Scientist: An arginine on one of the target's strands pairs with a binder aspartate, beside a patch of aromatic side chains. The target is a GFA family protein from an unclassified Ruegeria, possibly just one domain, and the design is a 68-residue minibinder.

Target: MEGRCLCGAVRYEVEPPVMSCVTCHCDSCRRQCAAPMTTYFAVRDGKWRWTGEAPKLFRSSPGVERSFCPTCGTPISFRSTAMSDVLHLYVATLLDPEALRPTLHVAFEEKLNWLELNDGLPHCIGPDYTKFQPLPEN

Starting design: GLRVDLDALRDVDGPDAPPMFAAIFAGILYERNQTSDPEELARADELFDELVELYDAYRRRRRRRRRR

Computed backbone of the complex, before any changes:
Amino acid sequence: MEGRCLCGAVRYEVEPPVMSCVTCHCDSCRRQCAAPMTTYFAVRDGKWRWTGEAPKLFRSSPGVERSFCPTCGTPISFRSTAMSDVLHLYVATLLDPEALRPTLHVAFEEKLNWLELNDGLPHCIGPDYTKFQPLPEN
Amino acid sequence: GLRVDLDALRDVDGPDAPPMFAAIFAGILYERNQTSDPEELARADELFDELVELYDAYRRRRRRRRRR
Repeated sequence: MEGRCLCGAVRYEVEPPVMSCVTCHCDSCRRQCAAPMTTYFAVRDGKWRWTGEAPKLFRSSPGVERSFCPTCGTPISFRSTAMSDVLHLYVATLLDPEALRPTLHVAFEEKLNWLELNDGLPHCIGPDYTKFQPLPEN
Repeated sequence: GLRVDLDALRDVDGPDAPPMFAAIFAGILYERNQTSDPEELARADELFDELVELYDAYRRRRRRRRRR
């Protein structure tokens, strides 16, 4: 799977399968992406590489590093020190953004109330979402 | 397997912490779905329990800071 920023300067390649694909409603992801929510997927280090220019890094908080194209501003990724060998990339930057499907909503307690969704996916509200509730199959 | 450093979450109190917790939850759930081994399932459940406690502690820290 391949991805790029808007202008094409930042490019990457990902070796499937990915570890997860989720839609996040948190305030920080909304601000970085200038969007009401964003969908990202997780990839282990060694299963992805920059094939164009690497994005510029921004430490948005202690333990969180975000990236973007320095030419066009497109948000590309984030990484957490709690999962230091995993990169999260935004689905909207894939050449084929329909190649992955999110399986759940995370940070749902921060969802904008005017955003209405009916995709039938489970919602994680921090620790209130049961850890044993199965994800929808496929 | 997935490497998760839950101790890194113990003192987190920035506004960017919810995506850290969400990403860790999704990663543990992914690893749990890759196994039927009872011991691996129990370990994932222990990690979920610890993650819940850390998130609750984070939310309490954030409430105290907002009261200023």

Colleague: That is the target's Arg66, paired with Asp16 on the binder's second helix. All structures and binding outcomes here are computed by a model, not measured.

Scientist: With the starting design as the baseline, would you expect Y55F to bind less well?

Colleague: No, I'd expect comparable binding. Tyr55, on the binder's third helix, hydrogen-bonds to the target's Glu109 and rests against Gly126 and Pro127. Phenylalanine loses the bond but keeps both ring contacts, so the hydroxyl seems dispensable. The baseline stays.

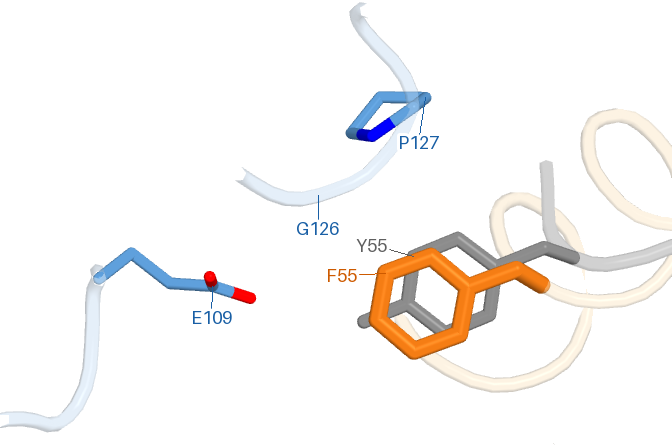
Y55F near the target's Glu109, Gly126 and Pro127, with the old side chain gray, the new one orange and target residues blue. Only one of the repeated predictions is pictured each time, with dashes for its possible hydrogen bonds; the discussion ignores those that don't recur across predictions.

Scientist: How do you rate R32A?

Colleague: Neutral, most likely. Neither arginine nor alanine at this second-helix position touches the target consistently. Elsewhere, the binder's Arg59 gains a salt bridge to the target's Glu109, while its Leu2 and Tyr55 lose packing. The mutation isn't kept.

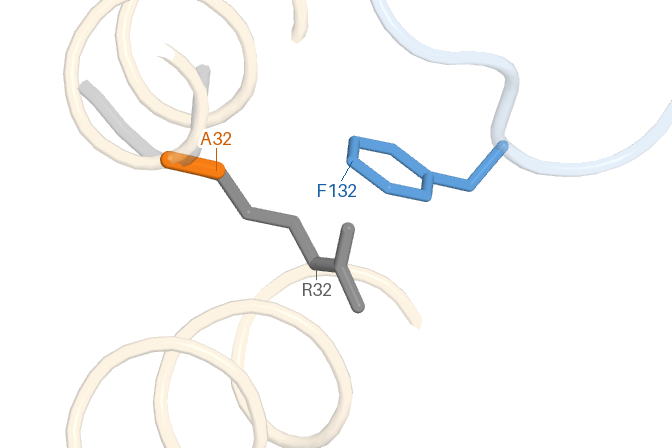
R32A with the target's Phe132.

Scientist: How would predicted binding shift with R32M+Y55F?

Colleague: It probably wouldn't. Met32 also has no lasting contact, and Phe55 retains only the target's Pro127. Both positions appear tolerant, and the baseline stands.

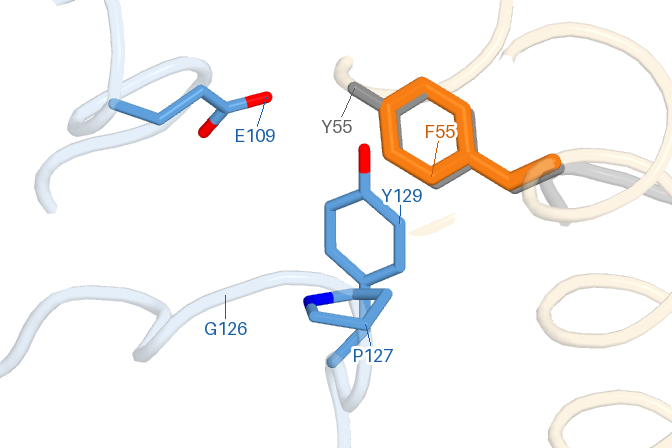
Y55F with the target's Glu109, Gly126, Pro127 and Tyr129.

Scientist: Is A23I positive, negative or null for predicted affinity?

Colleague: Strongly positive, by prediction. Ala23, on the second helix, touches the target's Phe78 and His88. Isoleucine keeps both and also reaches Tyr40 and Met83. I infer that its larger, branched side chain fills a mostly hydrophobic pocket that a methyl group leaves partly empty. This becomes the baseline.

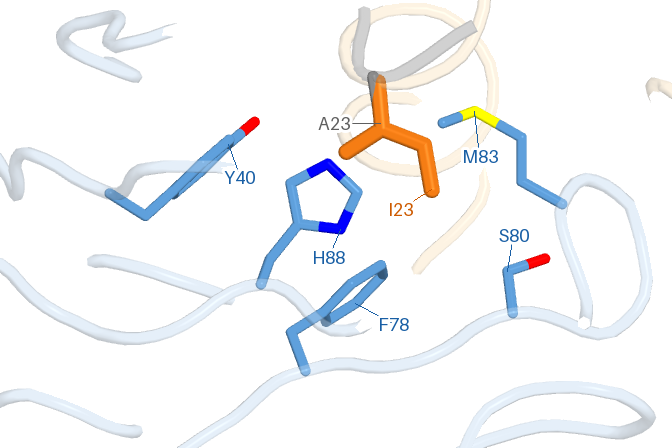
A23I among the target's Tyr40, Phe78, Ser80, Met83 and His88.

Scientist: What does R3V+M20D do to target engagement?

Colleague: It is predicted to weaken it greatly. In the baseline, Arg3 in the binder's opening loop forms a salt bridge with the target's Asp85, and Met20 on the second helix lies against the target's Val64. The variant has no reliably placed complex, so its contacts are unknown. A carboxylate beside valine could be costly, but I can't separate the two mutations. Both are dropped.

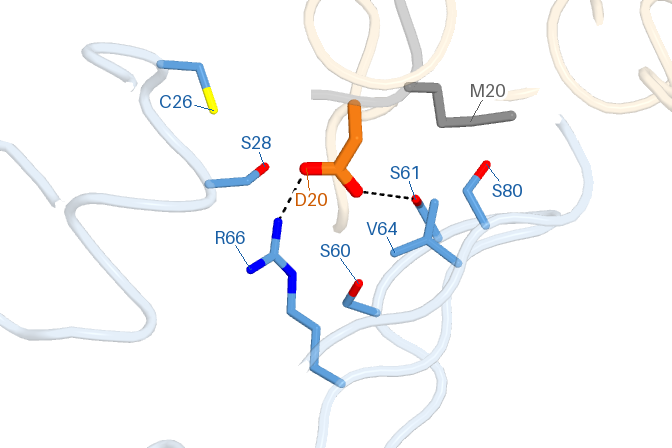
M20D with the target's Ser60, Ser61, Val64, Arg66 and Ser80.

Scientist: Is M20F+F25M predicted to make it bind better?

Colleague: No, predicted binding is far worse, again without a trustworthy arrangement. Phe25, on the second helix, normally contacts the target's Leu104, Cys124, Pro127, Tyr129 and Phe132. Flexible methionine may cover that surface poorly, or a rigid ring at 20 may crowd the target's Val64. Either could be responsible, and neither is kept.

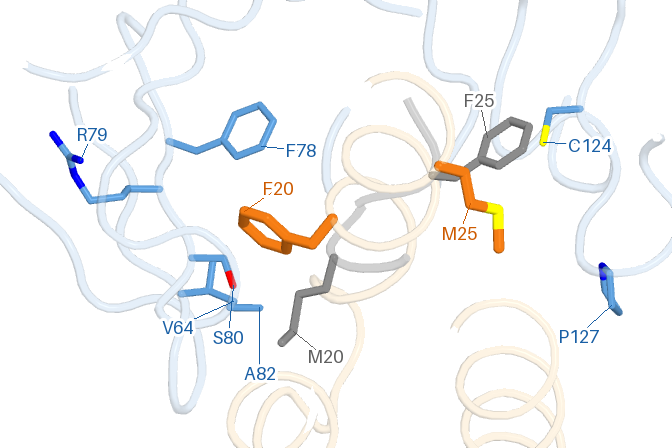
M20F+F25M with the target's Val64, Phe78, Ala82, Cys124 and Pro127.

Scientist: Would you expect D5T+F48E to bind less well than the baseline?

Colleague: Yes, it is predicted to bind more weakly. In the opening loop, Thr5 preserves Asp5's backbone hydrogen bond to the target's Ala82 but no longer packs against it. On the third helix, Phe48 leans on the target's Tyr129, whereas glutamate makes no stable contact. Losing that aromatic pairing plausibly hurts, though the loop loses contacts too. The baseline holds.

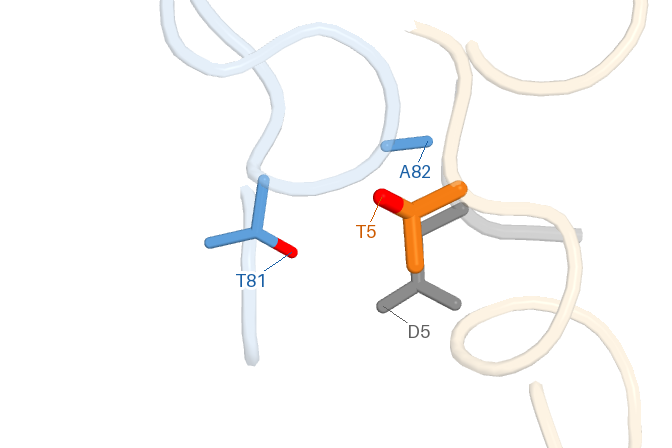
D5T beside the target's Thr81 and Ala82.

Scientist: How about R3E+A26R?

Colleague: Harmful, most likely. Glu3 still touches the target's Asp85, but like charges replace the salt bridge. Ala26, on the second helix, only grazes the target's Ser20 and Val22. Arginine there presses against Val22 and Leu104, while the binder's Phe25 loses Leu104. Charge repulsion or a bulky cation on a nonpolar surface could explain it. Neither carries forward.

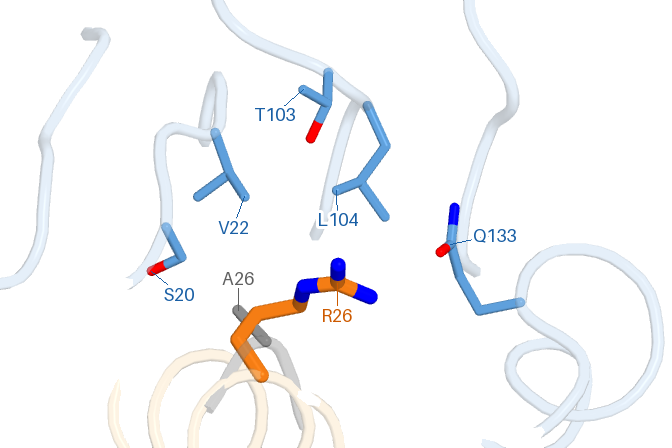
A26R with the target's Ser20, Val22, Thr103, Leu104 and Gln133.

Scientist: Which way would P19Q+R60E move predicted binding?

Colleague: It would probably strengthen. Gln19, early in the second helix, keeps proline's contacts with the target's Cys26, Cys29 and Phe78. It adds a hydrogen bond to Arg66 and a backbone-mediated one with Ser28. Position 60, on the third helix, has no persistent contact before or after. Glutamine is therefore the likelier contributor, although the charge reversal could matter. Both join the baseline, even though the binder's Arg3 loses its salt bridge.

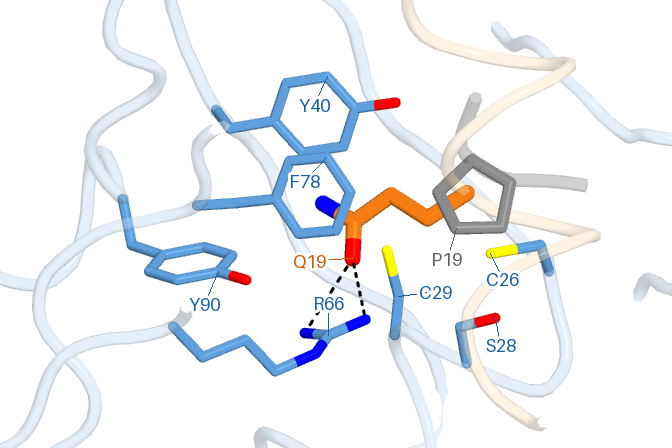
P19Q with the target's Cys26, Ser28, Cys29, Arg66 and Phe78.

Scientist: What sign would you give D5A+F48I for predicted affinity?

Colleague: Negative, most likely. Ala5 touches the target's Ala82 without the backbone hydrogen bond, and the binder's Leu2 and Ala8 lose their contacts nearby. Alanine has the same backbone groups, so the loop presumably shifts. Ile48 still meets the target's Tyr129, though perhaps less well than a ring does. The blame can't be divided, and the baseline stays.

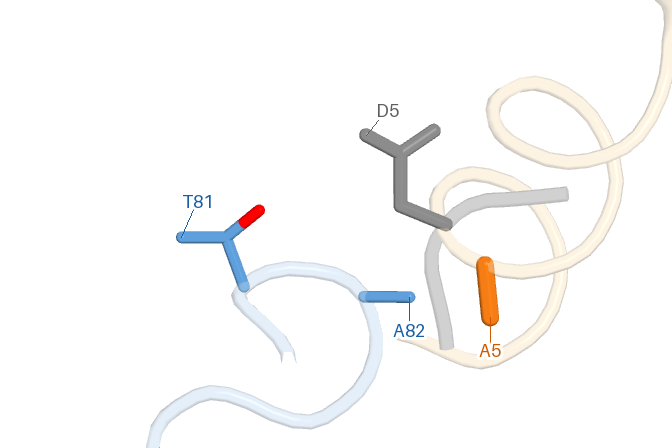
D5A beside the target's Thr81 and Ala82.

Scientist: What do you predict for L29I?

Colleague: Probably no change in engagement. Both isomers at this second-helix position contact the target's Leu104 and Phe132, suggesting that hydrophobic bulk matters more than branching here. Contacts elsewhere come and go, and Leu29 remains.

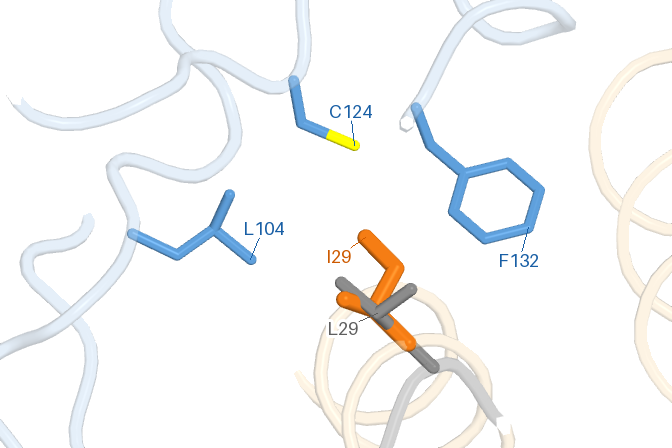
L29I with the target's Leu104, Cys124 and Phe132.

Scientist: Is G14H expected to improve binding?

Colleague: No, predicted binding stays about the same. Gly14, in the loop before the second helix, only brushes the target's Ser61, while histidine packs against it and forms a hydrogen bond. However, the binder's Pro15 and Gln19 lose their backbone bonds with the target's Ser28, which may cancel the gain. Glycine stays.

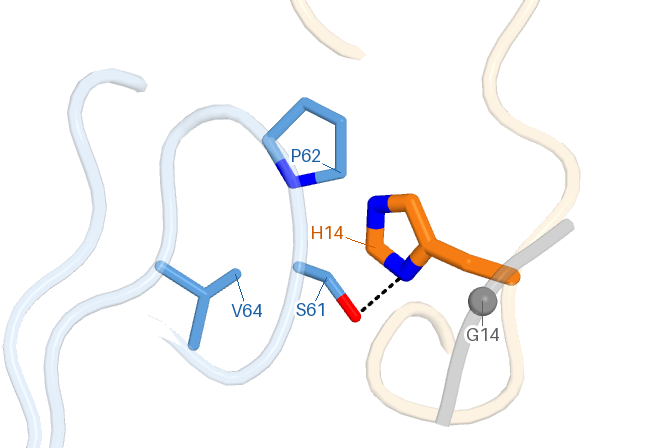
G14H near the target's Ser61, Pro62 and Val64.

Scientist: Would you expect Q19P+I23A to bind less well than the baseline?

Colleague: Yes, predicted binding is much weaker. Pro19 gives up the hydrogen bonds to the target's Ser28 and Arg66, and Ala23 no longer reaches Tyr40 or Met83. Of the adopted mutations only R60E remains, and it evidently can't sustain the predicted gains alone. Gln19 and Ile23 stay.

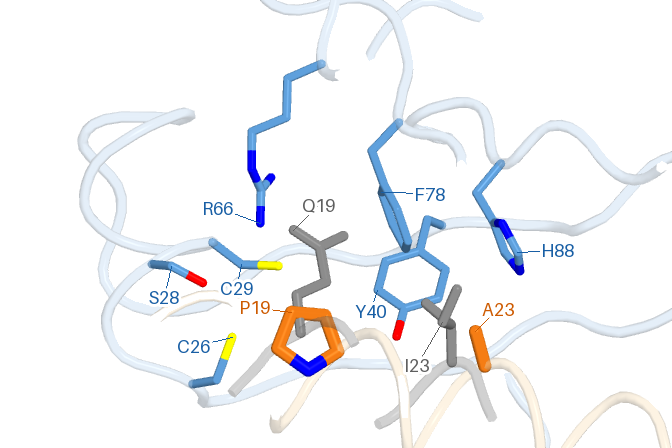
Q19P+I23A with the target's Ser28, Tyr40, Arg66, Phe78 and His88.

Scientist: How do you rate I23K?

Colleague: Probably harmful. Lysine still reaches the target's Tyr40, Phe78 and His88, but loses Met83 and brings a charge into a largely nonpolar pocket. Taken with the alanine result, that suggests the pocket needs both bulk and hydrophobicity. Isoleucine is retained.

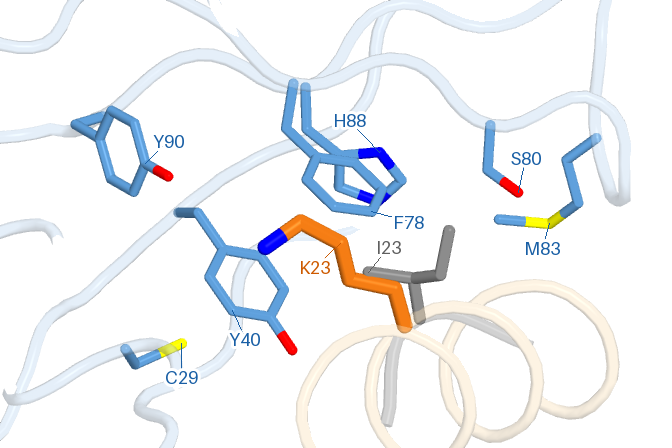
I23K among the target's Tyr40, Phe78, Met83, His88 and Tyr90.

Scientist: How would predicted binding respond to M20Q?

Colleague: It would probably not shift. Glutamine keeps methionine's contact with the target's Val64 and adds a hydrogen bond to Ser80, which may only repay the cost of shedding water. Both side chains are flexible, neutral and similar in length. Aspartate and phenylalanine differ more, but each came with a second mutation. Met20 stays.

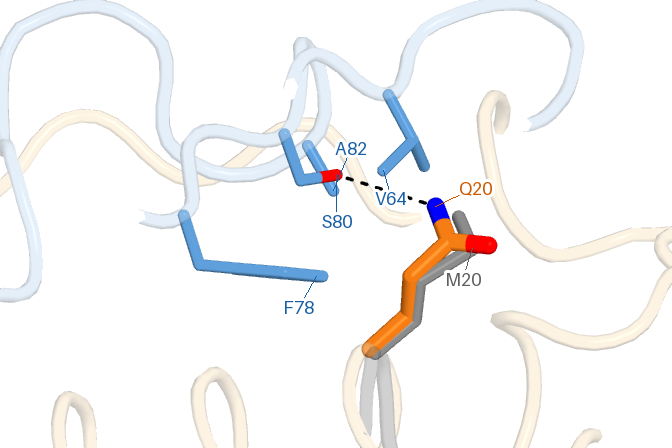
M20Q with the target's Val64, Phe78, Ser80 and Ala82.

Scientist: Is Y30V positive, negative or null for predicted affinity?

Colleague: Null, most likely. Tyr30, on the second helix, lies against the target's Met19 and Ser20. Valine keeps Ser20 and trades Met19 for Leu135. The binder's Leu29, Arg32 and Asn33 gain contacts while its Phe25 loses some, so the packing seems merely redistributed. The baseline is unchanged.

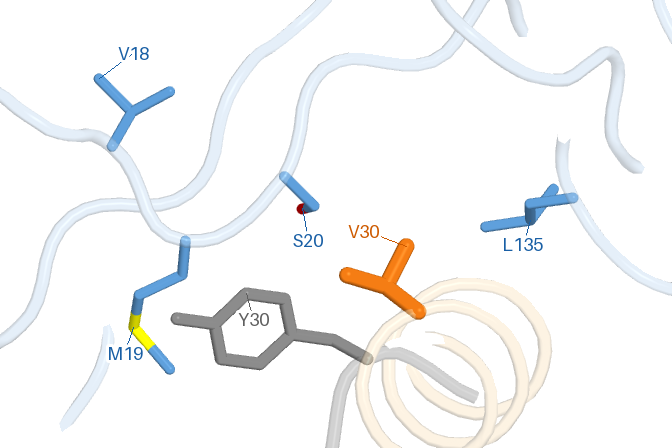
Y30V with the target's Val18, Met19, Ser20 and Leu135.

Scientist: Which design comes out best overall?

Colleague: The one carrying P19Q+A23I+R60E. It is predicted to bind far better than the start, with a confidently modelled interface.

Final design: GLRVDLDALRDVDGPDAPQMFAIIFAGILYERNQTSDPEELARADELFDELVELYDAYRERRRRRRRR

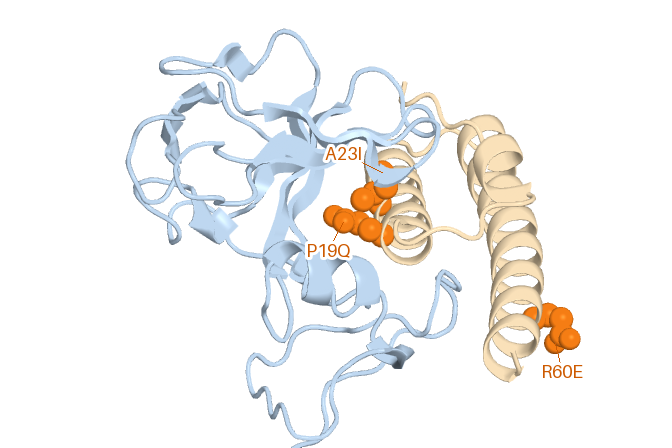
The final complex, with the target pale blue, the binder pale orange and side chains that differ from the start as orange spheres.

Scientist: So what does this target want from a binder?

Colleague: The predictions favor an interface carried by the second helix. The clearest preference is a branched hydrophobic side chain at 23, filling the pocket of the target's Tyr40, Phe78, Met83 and His88. They also appear to favor glutamine at 19, bonding to the target's Arg66 and Ser28. Asp16 engages that same arginine, though no variant tests it.

On evidence from paired mutations only, they favor keeping Phe25 against the target's loop around Pro127, Phe48 against its Tyr129, and Asp5 beside its Ala82. Position 20 accepts methionine or glutamine, 29 takes leucine or isoleucine, and 55 takes either tyrosine or phenylalanine. Positions 14, 30 and 32 tolerate the changes tried.

The predictions argue against alanine or lysine at 23 and, less certainly, against aspartate or phenylalanine at 20, arginine at 26, and an acid at 3 or 48. They favor filling the pocket over simply adding hydrogen bonds, since the extra bonds from 14 and 20 bring no predicted gain.